Q: The target is an FHA domain-containing protein from Chloroflexota, possibly just one domain of it: MKSKGKLAIHINNFGGATFVVTAPDVEGRIIGRSGNQDGFMPDIDLNDYGAREAGVSRRHAVLVNYGGDVHIIDLDSVNGTFINGERLMPNQPYRFDQGDQISIGNLVLQIEPLAEK

The starting binder is a nanobody of 122 residues: QVQLQESGGGLVQPGGSLRLSCSASGSFFVFLRMGWYRQALGKQRELVANINSAGTIAYIDSVKGRFTISRDNAKNMVYLQMNSLKPEDTAVYFCNAKVRSRRDPNVFPEYWGQGTQVTVSS

In silico complex, binder last:
């Protein structure tokens, strides 16, 4: 999946939600959860969608641009990051495509490019 | 302190539109995330949409395609354009902001407006 334009990130939990985020370029896009009392806020903040109960770490994973494609890196999360049920090794980039199921702990995401204008 | 002031609520027919505005003030704060929550009679407050300082937007799926959140960072304004309104959108809509204090950068308070009533009824 090309890392350009915007990405839609779909969550089916809790009645469903969608994030719209700029695809990673120089900086990555952190997936995780904020707390109510600390200052950490990931770029994709899953806190309002049952992230704590689903085992999402504060800095769980990051979306990065590697060679023009979107990759995901697990940030040594407590409960792991998965592509289609296969657990990722920490701190290693993994390429994925539209239609892949990405699990952040027990919370399932689907990521796709937004249609270009 | 941060003060949030909502406006734009009212009574509309099904299929109608409203635009909510929230003005945020506070000179010693960085606005990390601003958004809209709603609370219908007898229900818990729920997120509707939010937008962070990097431009990341989140919507609940029941309003996706009908509601649009936008932000004017220079004016510390957040807007919610609500189109194709349905009776189930009837609620008090609250502006919310999560901020970082410039004086105490380890303090990240959350502020709420007083709310504005939106009623969708034939």
């Amino acid at each position: 999946m090309k890392s350009k334009g915007k990405l839609a990130i779909h969550i089916n939990n809790f009645g469903g939600a969608t994030f719209v985020v700029t695809a990673p370029d120089v900086e990555g896009r952190i997936i995780g959860r904020s707390g109510n009392q600390d200052g950490f806020m990931p770029d994709i903040d899953l806190n309002d969608y049952g992230a704590r109960e689903a085992g999402v770490s504060r800095r769980h994973a990051v979306l990065v641009n590697y060679g023009g494609d979107v990759h995901i890196i697990d940030l040594d999360s407590v409960n792991g990051t998965f592509i289609n049920g296969e657990r990722l090794m920490p701190n290693q980039p993994y390429r994925f495509d539209q239609g892949d199921q990405i699990s952040i702990g027990n919370l399932v995401l689907q990521i796709e490019p937004l249609a270009e204008k | 302190q941060v003060q949030l002031q909502e406006s734009g609520g009212g009574l509309v027919q099904p299929g109608g539109s409203l635009r909510l505005s929230c003005s945020a003030s506070g000179s010693f704060f960085v606005f990390l995330r601003m958004g809209w929550y709603r609370q219908a009679l007898g229900k818990q407050r729920e997120l509707v949409a939010n937008i962070n300082s990097a431009g990341t937007i989140a919507y609940i799926d029941s309003v996706k395609g009908r509601f649009t959140i936008s932000r004017d960072n220079a004016k510390n304004m957040v807007y919610l354009q609500m189109n194709s309104l349905k009776p189930e959108d009837t609620a008090v809509y609250f502006c919310n902001a999560k901020v970082r204090s410039r004086r105490d950068p380890n303090v990240f308070p959350e502020y709420w407006g007083q709310g504005t009533q939106v009623t969708v009824s034939s």

Where do the two meet?

A: The binder's CDR2 runs along a target strand, making backbone hydrogen bonds with T18 and V20. CDR1 and CDR3 meet a target loop that includes G35, D38, G39 and M41, and binder R33 forms a salt bridge with target D45. Numbering is sequential along each chain, not an antibody scheme. All structures and binding effects here are computed predictions, plausible guesses rather than measurements.

Q: What does N to R at binder position 52, in CDR2, do?

A: The variant is predicted to bind much more weakly than the starting design. N52 only grazes target D43, and although arginine could in principle pair with that acid, the variant has no reliable pose to explain the loss. The start remains the reference, the best design so far, on which each mutation is made.

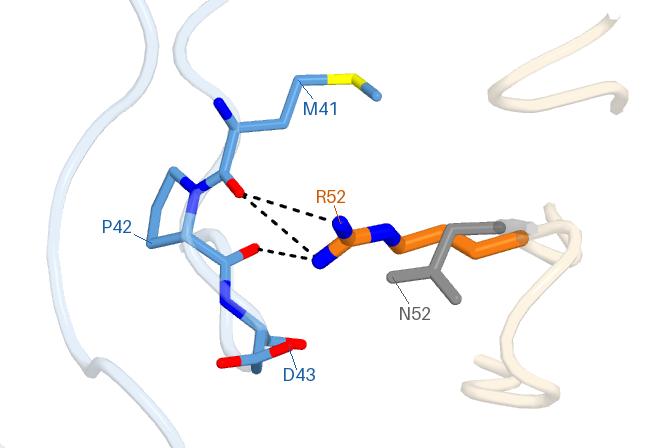
N to R at position 52, with the old side chain in gray, the new one in orange, and target M41, P42 and D43 in blue. Here and below, any dashes link polar atoms that lie close in one sampled model; a bond that most other predictions lack is treated as absent in the text.

Q: And F to M at position 108, in CDR3?

A: Predicted binding is much tighter, and this variant becomes the reference. F108 lies against target D38 and G39, whereas M108 lies against G39 and F40. Its CDR3 neighbors also engage: R100 hydrogen-bonds to the backbone of target G39, and N106 gains a backbone bond to G39 and packing against D38. The flexible methionine may let the two loops fit more closely than a rigid ring does.

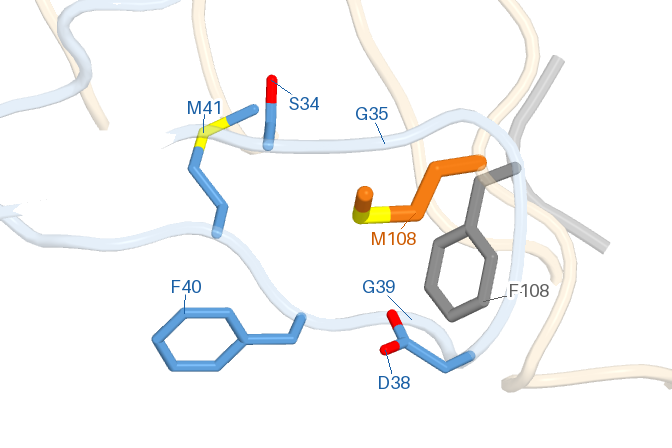
F to M at position 108, with target D38, G39, F40 and M41.

Q: What about M to H at position 108?

A: This one is predicted to bind much more weakly, so methionine stays. Histidine hydrogen-bonds to the backbone of target D38 and G39, but the F40 contact disappears, as does binder R100's bond to G39. The new polar contacts apparently cannot replace methionine's nonpolar fit.

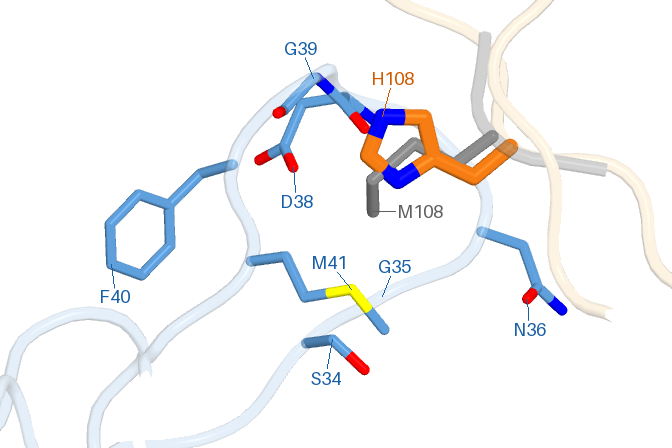
M to H at position 108, with target D38, G39 and F40.

Q: How does K to T at position 98, in CDR3, fare?

A: It is predicted to bind more weakly and is dropped. Both side chains rest against target M41, and binder Y59 even gains contact with target V20, so the contacts do not explain the decline.

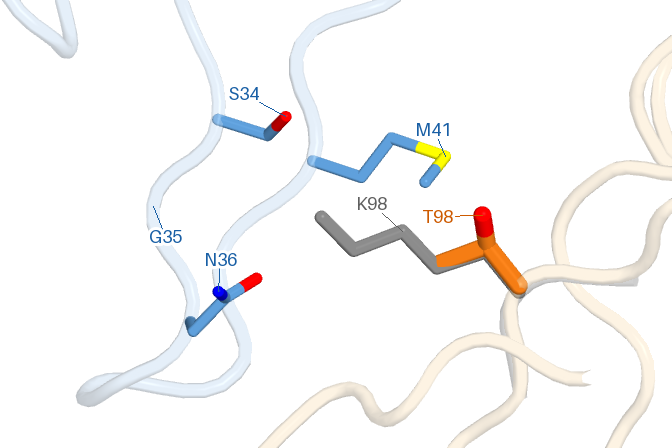
K to T at position 98, with target G35, N36 and M41.

Q: What happens with R to S at position 100, in CDR3?

A: Much weaker binding is predicted, and R100 is kept. Arginine bonds to the backbone of target G39. With serine, the binder adopts a different pose, in which S100 touches target E27 and makes a backbone bond to G28. Serine is probably too short to supply a link that helps hold the original arrangement.

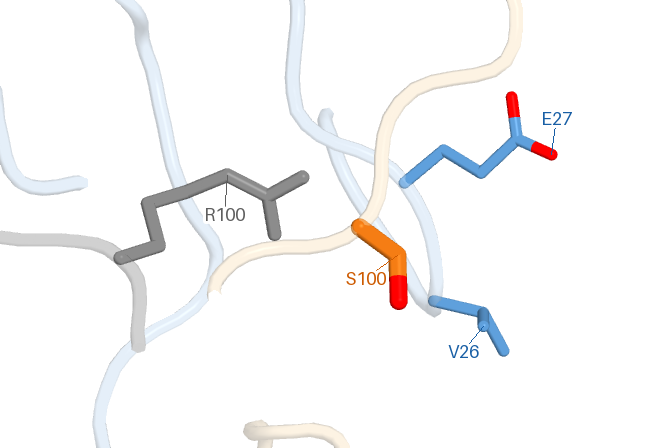
R to S at position 100, with the old binder laid onto the new pose beside target V26 and E27.

Q: And N to D at position 106, also in CDR3?

A: Predicted binding is about the same, and the reference stands. Aspartate loses the contacts with target D38, perhaps through charge repulsion, but keeps the bond to G39. That bond joins two backbones, which may be why the side chain can change.

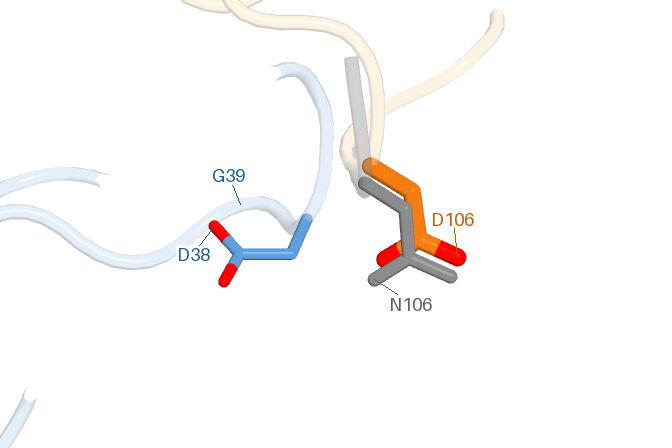
N to D at position 106, with target D38 and G39.

Q: What does Y to F at position 59, in CDR2, give?

A: A variant predicted to bind more tightly, which becomes the reference. The backbone bond with target T18 persists, and the ring now also packs against that residue. Removing the hydroxyl may let the ring settle closer to the strand.

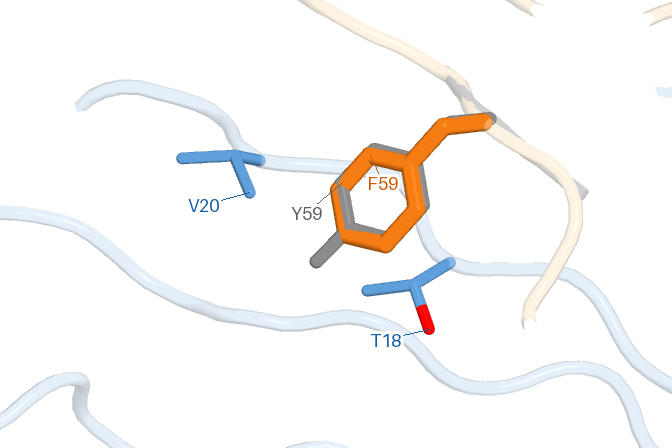
Y to F at position 59, with target T18 and V20.

Q: How about I to W at position 57, in CDR2?

A: The prediction is weaker binding, so isoleucine stays. Tryptophan keeps the backbone bond with target V20 and adds packing against it. A ring on a valine is chemically reasonable, and these contacts alone do not account for the loss.

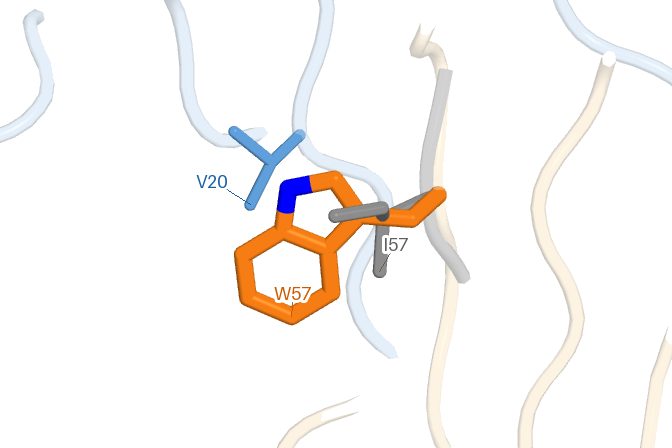
I to W at position 57, with target V20.

Q: What does R to S at position 100 do now that F59 is present?

A: Again the variant is predicted to bind much more weakly and is discarded. The bond to target G39 goes, and the pose shifts to put S100 by target E27 and G28. The gain in CDR2 does not appear to make the arginine dispensable.

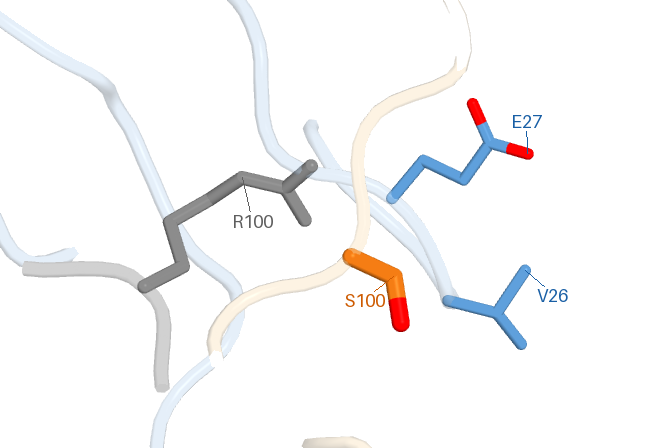
R to S at position 100, with the old binder overlaid on the new pose near target V26 and E27.

Q: And L to R at position 32, in CDR1?

A: Predicted binding hardly changes, and L32 is retained. Leucine packs against target M41, while arginine only brushes G39 and M41. Binder N106 also loses its packing on target D38. These losses may be offset as binder M108 picks up target M41 and binder D61 bonds to the backbone of target A17.

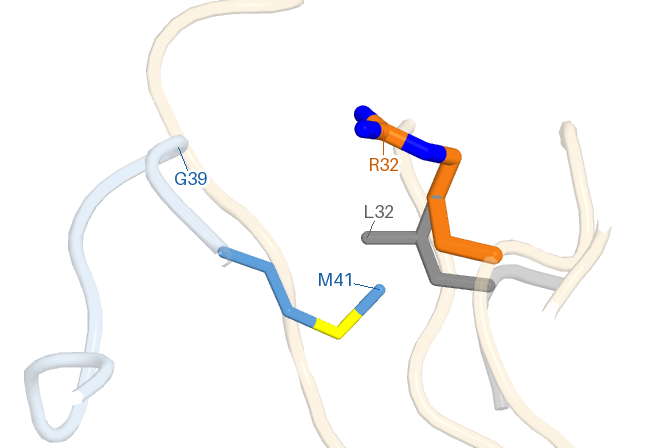
L to R at position 32, with target G39 and M41.

Q: What comes of I to F at position 57?

A: This variant is predicted to bind more tightly and takes over as the reference. Phenylalanine keeps the backbone bond to target V20 and adds packing there. Elsewhere, binder R33 trades contact with target M41 for a salt bridge to D48, and binder D61 and K98 bond to the backbones of target A17 and G35, respectively. Tryptophan also packs on V20, so the difference may be that the smaller ring lets the rest of the interface seat better.

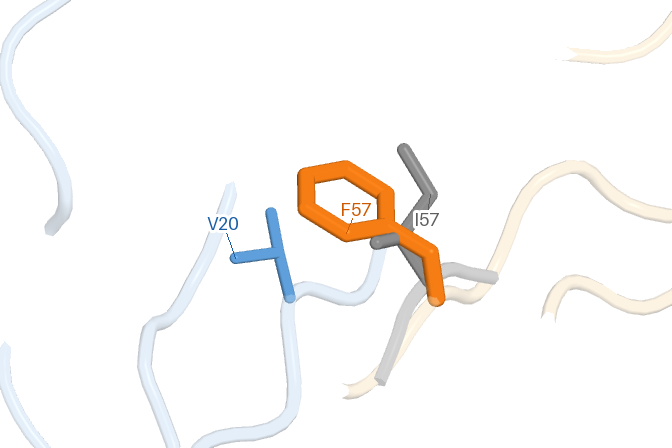
I to F at position 57, with target V20.

Q: What about K to Q at position 98?

A: It is predicted to bind about as tightly as the reference, which keeps its lysine. Glutamine preserves the hydrogen bond to target N36 and the packing on M41, but not the bond to G35. Binder R33 regains target M41, and binder D61 loses its bond to target A17. A positive charge seems unnecessary at position 98.

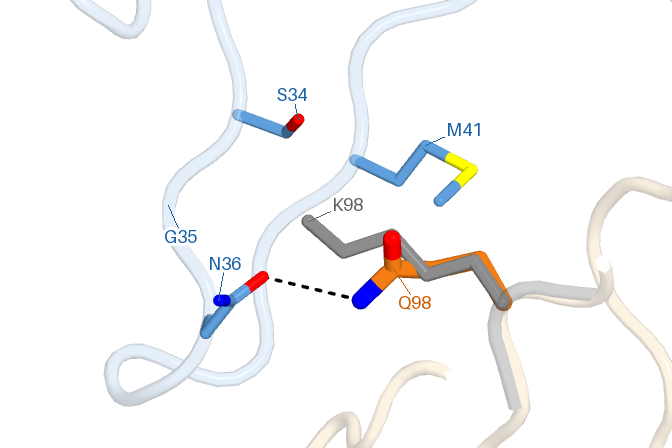
K to Q at position 98, with target G35, N36 and M41.

Q: And R to G at position 100?

A: Binding is predicted to be much weaker, so the mutation is rejected. Glycine has no side chain to reach target G39 and makes no lasting contact. Binder K98 also loses its bond to target N36, perhaps because glycine loosens CDR3.

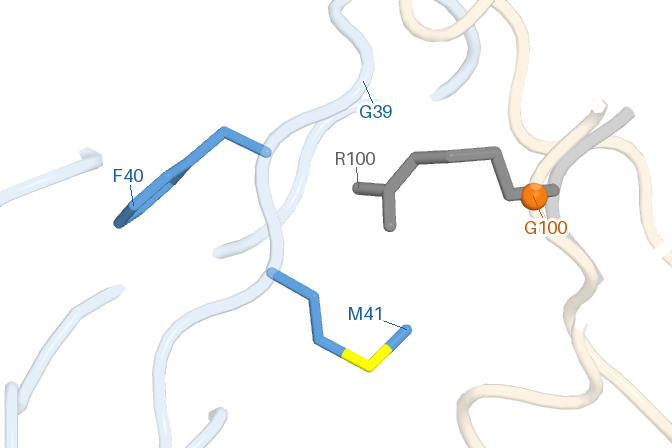
R to G at position 100, with target G39, F40 and M41.

Q: How does R to Y at position 100 compare with the reference?

A: It is predicted to bind more weakly, and arginine stays. Tyrosine finds no stable contact, and target G39 loses its bonds to both binder position 100 and N106. Bulk alone does not seem to replace arginine's long, flexible hydrogen-bond donor.

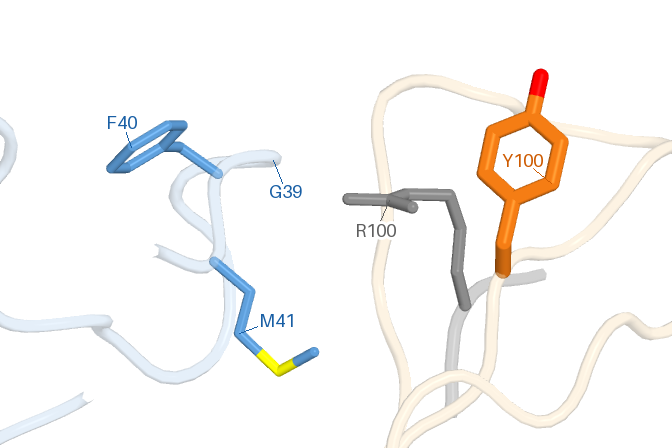
R to Y at position 100, with target G39, F40 and M41.

Q: What does M to F at position 108, restoring the starting residue, do?

A: Weaker binding is predicted, so M108 remains. The ring returns to target D38 and G39 and leaves F40. Binder R100 and N106 lose their bonds to G39, and binder K98 its bond to target N36. This supports the idea that position 108 influences how its neighbors meet the target loop.

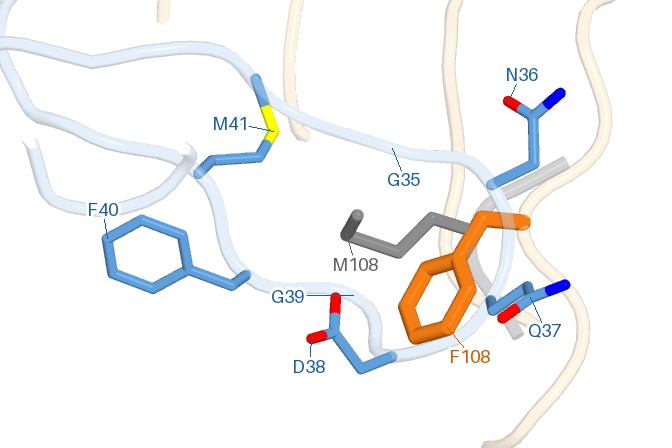
M to F at position 108, with target N36, D38, G39 and F40.

Q: And K to N at position 98?

A: Predicted binding is essentially unchanged, and the reference holds. Asparagine loses the bonds to target G35 and N36 and scarcely reaches M41. Binder R33 and M108 take up M41, with M108 leaving G39 and F40. That rearrangement may compensate, and it suggests that the F40 contact is not essential in itself.

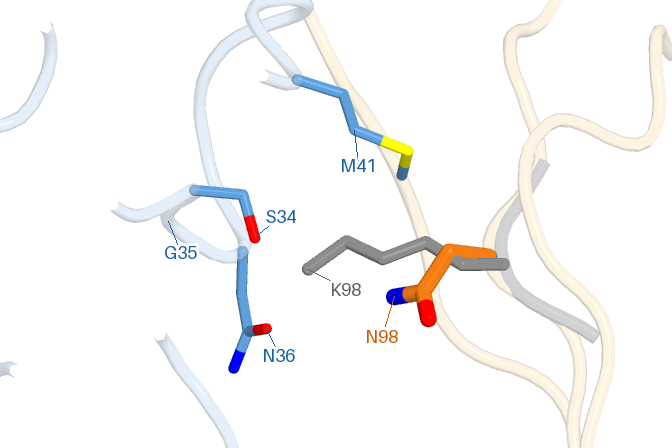
K to N at position 98, with target G35, N36 and M41.

Q: Which design is best overall?

A: The one combining F to M at position 108, Y to F at position 59 and I to F at position 57. It is predicted to bind much more tightly than the start, with a confidently modelled interface.

Its sequence is: QVQLQESGGGLVQPGGSLRLSCSASGSFFVFLRMGWYRQALGKQRELVANINSAGTFAFIDSVKGRFTISRDNAKNMVYLQMNSLKPEDTAVYFCNAKVRSRRDPNVMPEYWGQGTQVTVSS

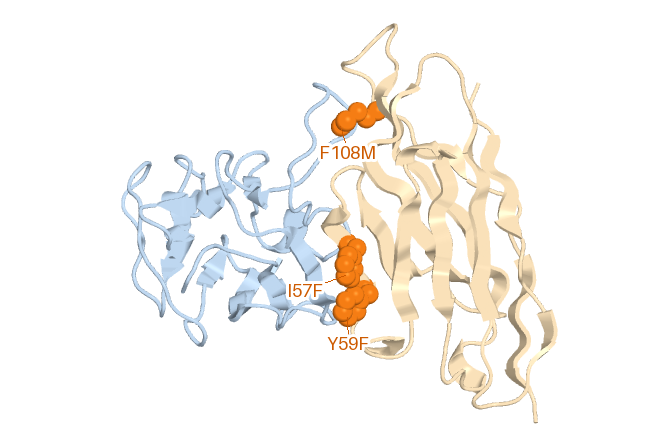
The final complex, with the target in pale blue, the binder in pale orange, and the changed side chains F57, F59 and M108 as orange spheres.

Q: What does this target want from a binder?

A: The predictions favor a hold on both the strand and the loop. Along the strand, binder positions 57 and 59 make backbone bonds with target V20 and T18, and phenylalanine at each adds packing. At the loop, they favor flexible, nonpolar methionine at 108 and arginine at 100, with R100 and the backbone of 106 bonding to target G39. Binder R33's salt bridges to target D45 and D48, and binder D61's bonds to target G16 and A17, flank these contacts, though no variant tests them.

There is latitude for arginine at 32, aspartate at 106, and glutamine or asparagine at 98. The predictions argue against arginine at 52, tryptophan at 57, threonine at 98, histidine or phenylalanine at 108, and serine, glycine or tyrosine in place of R100.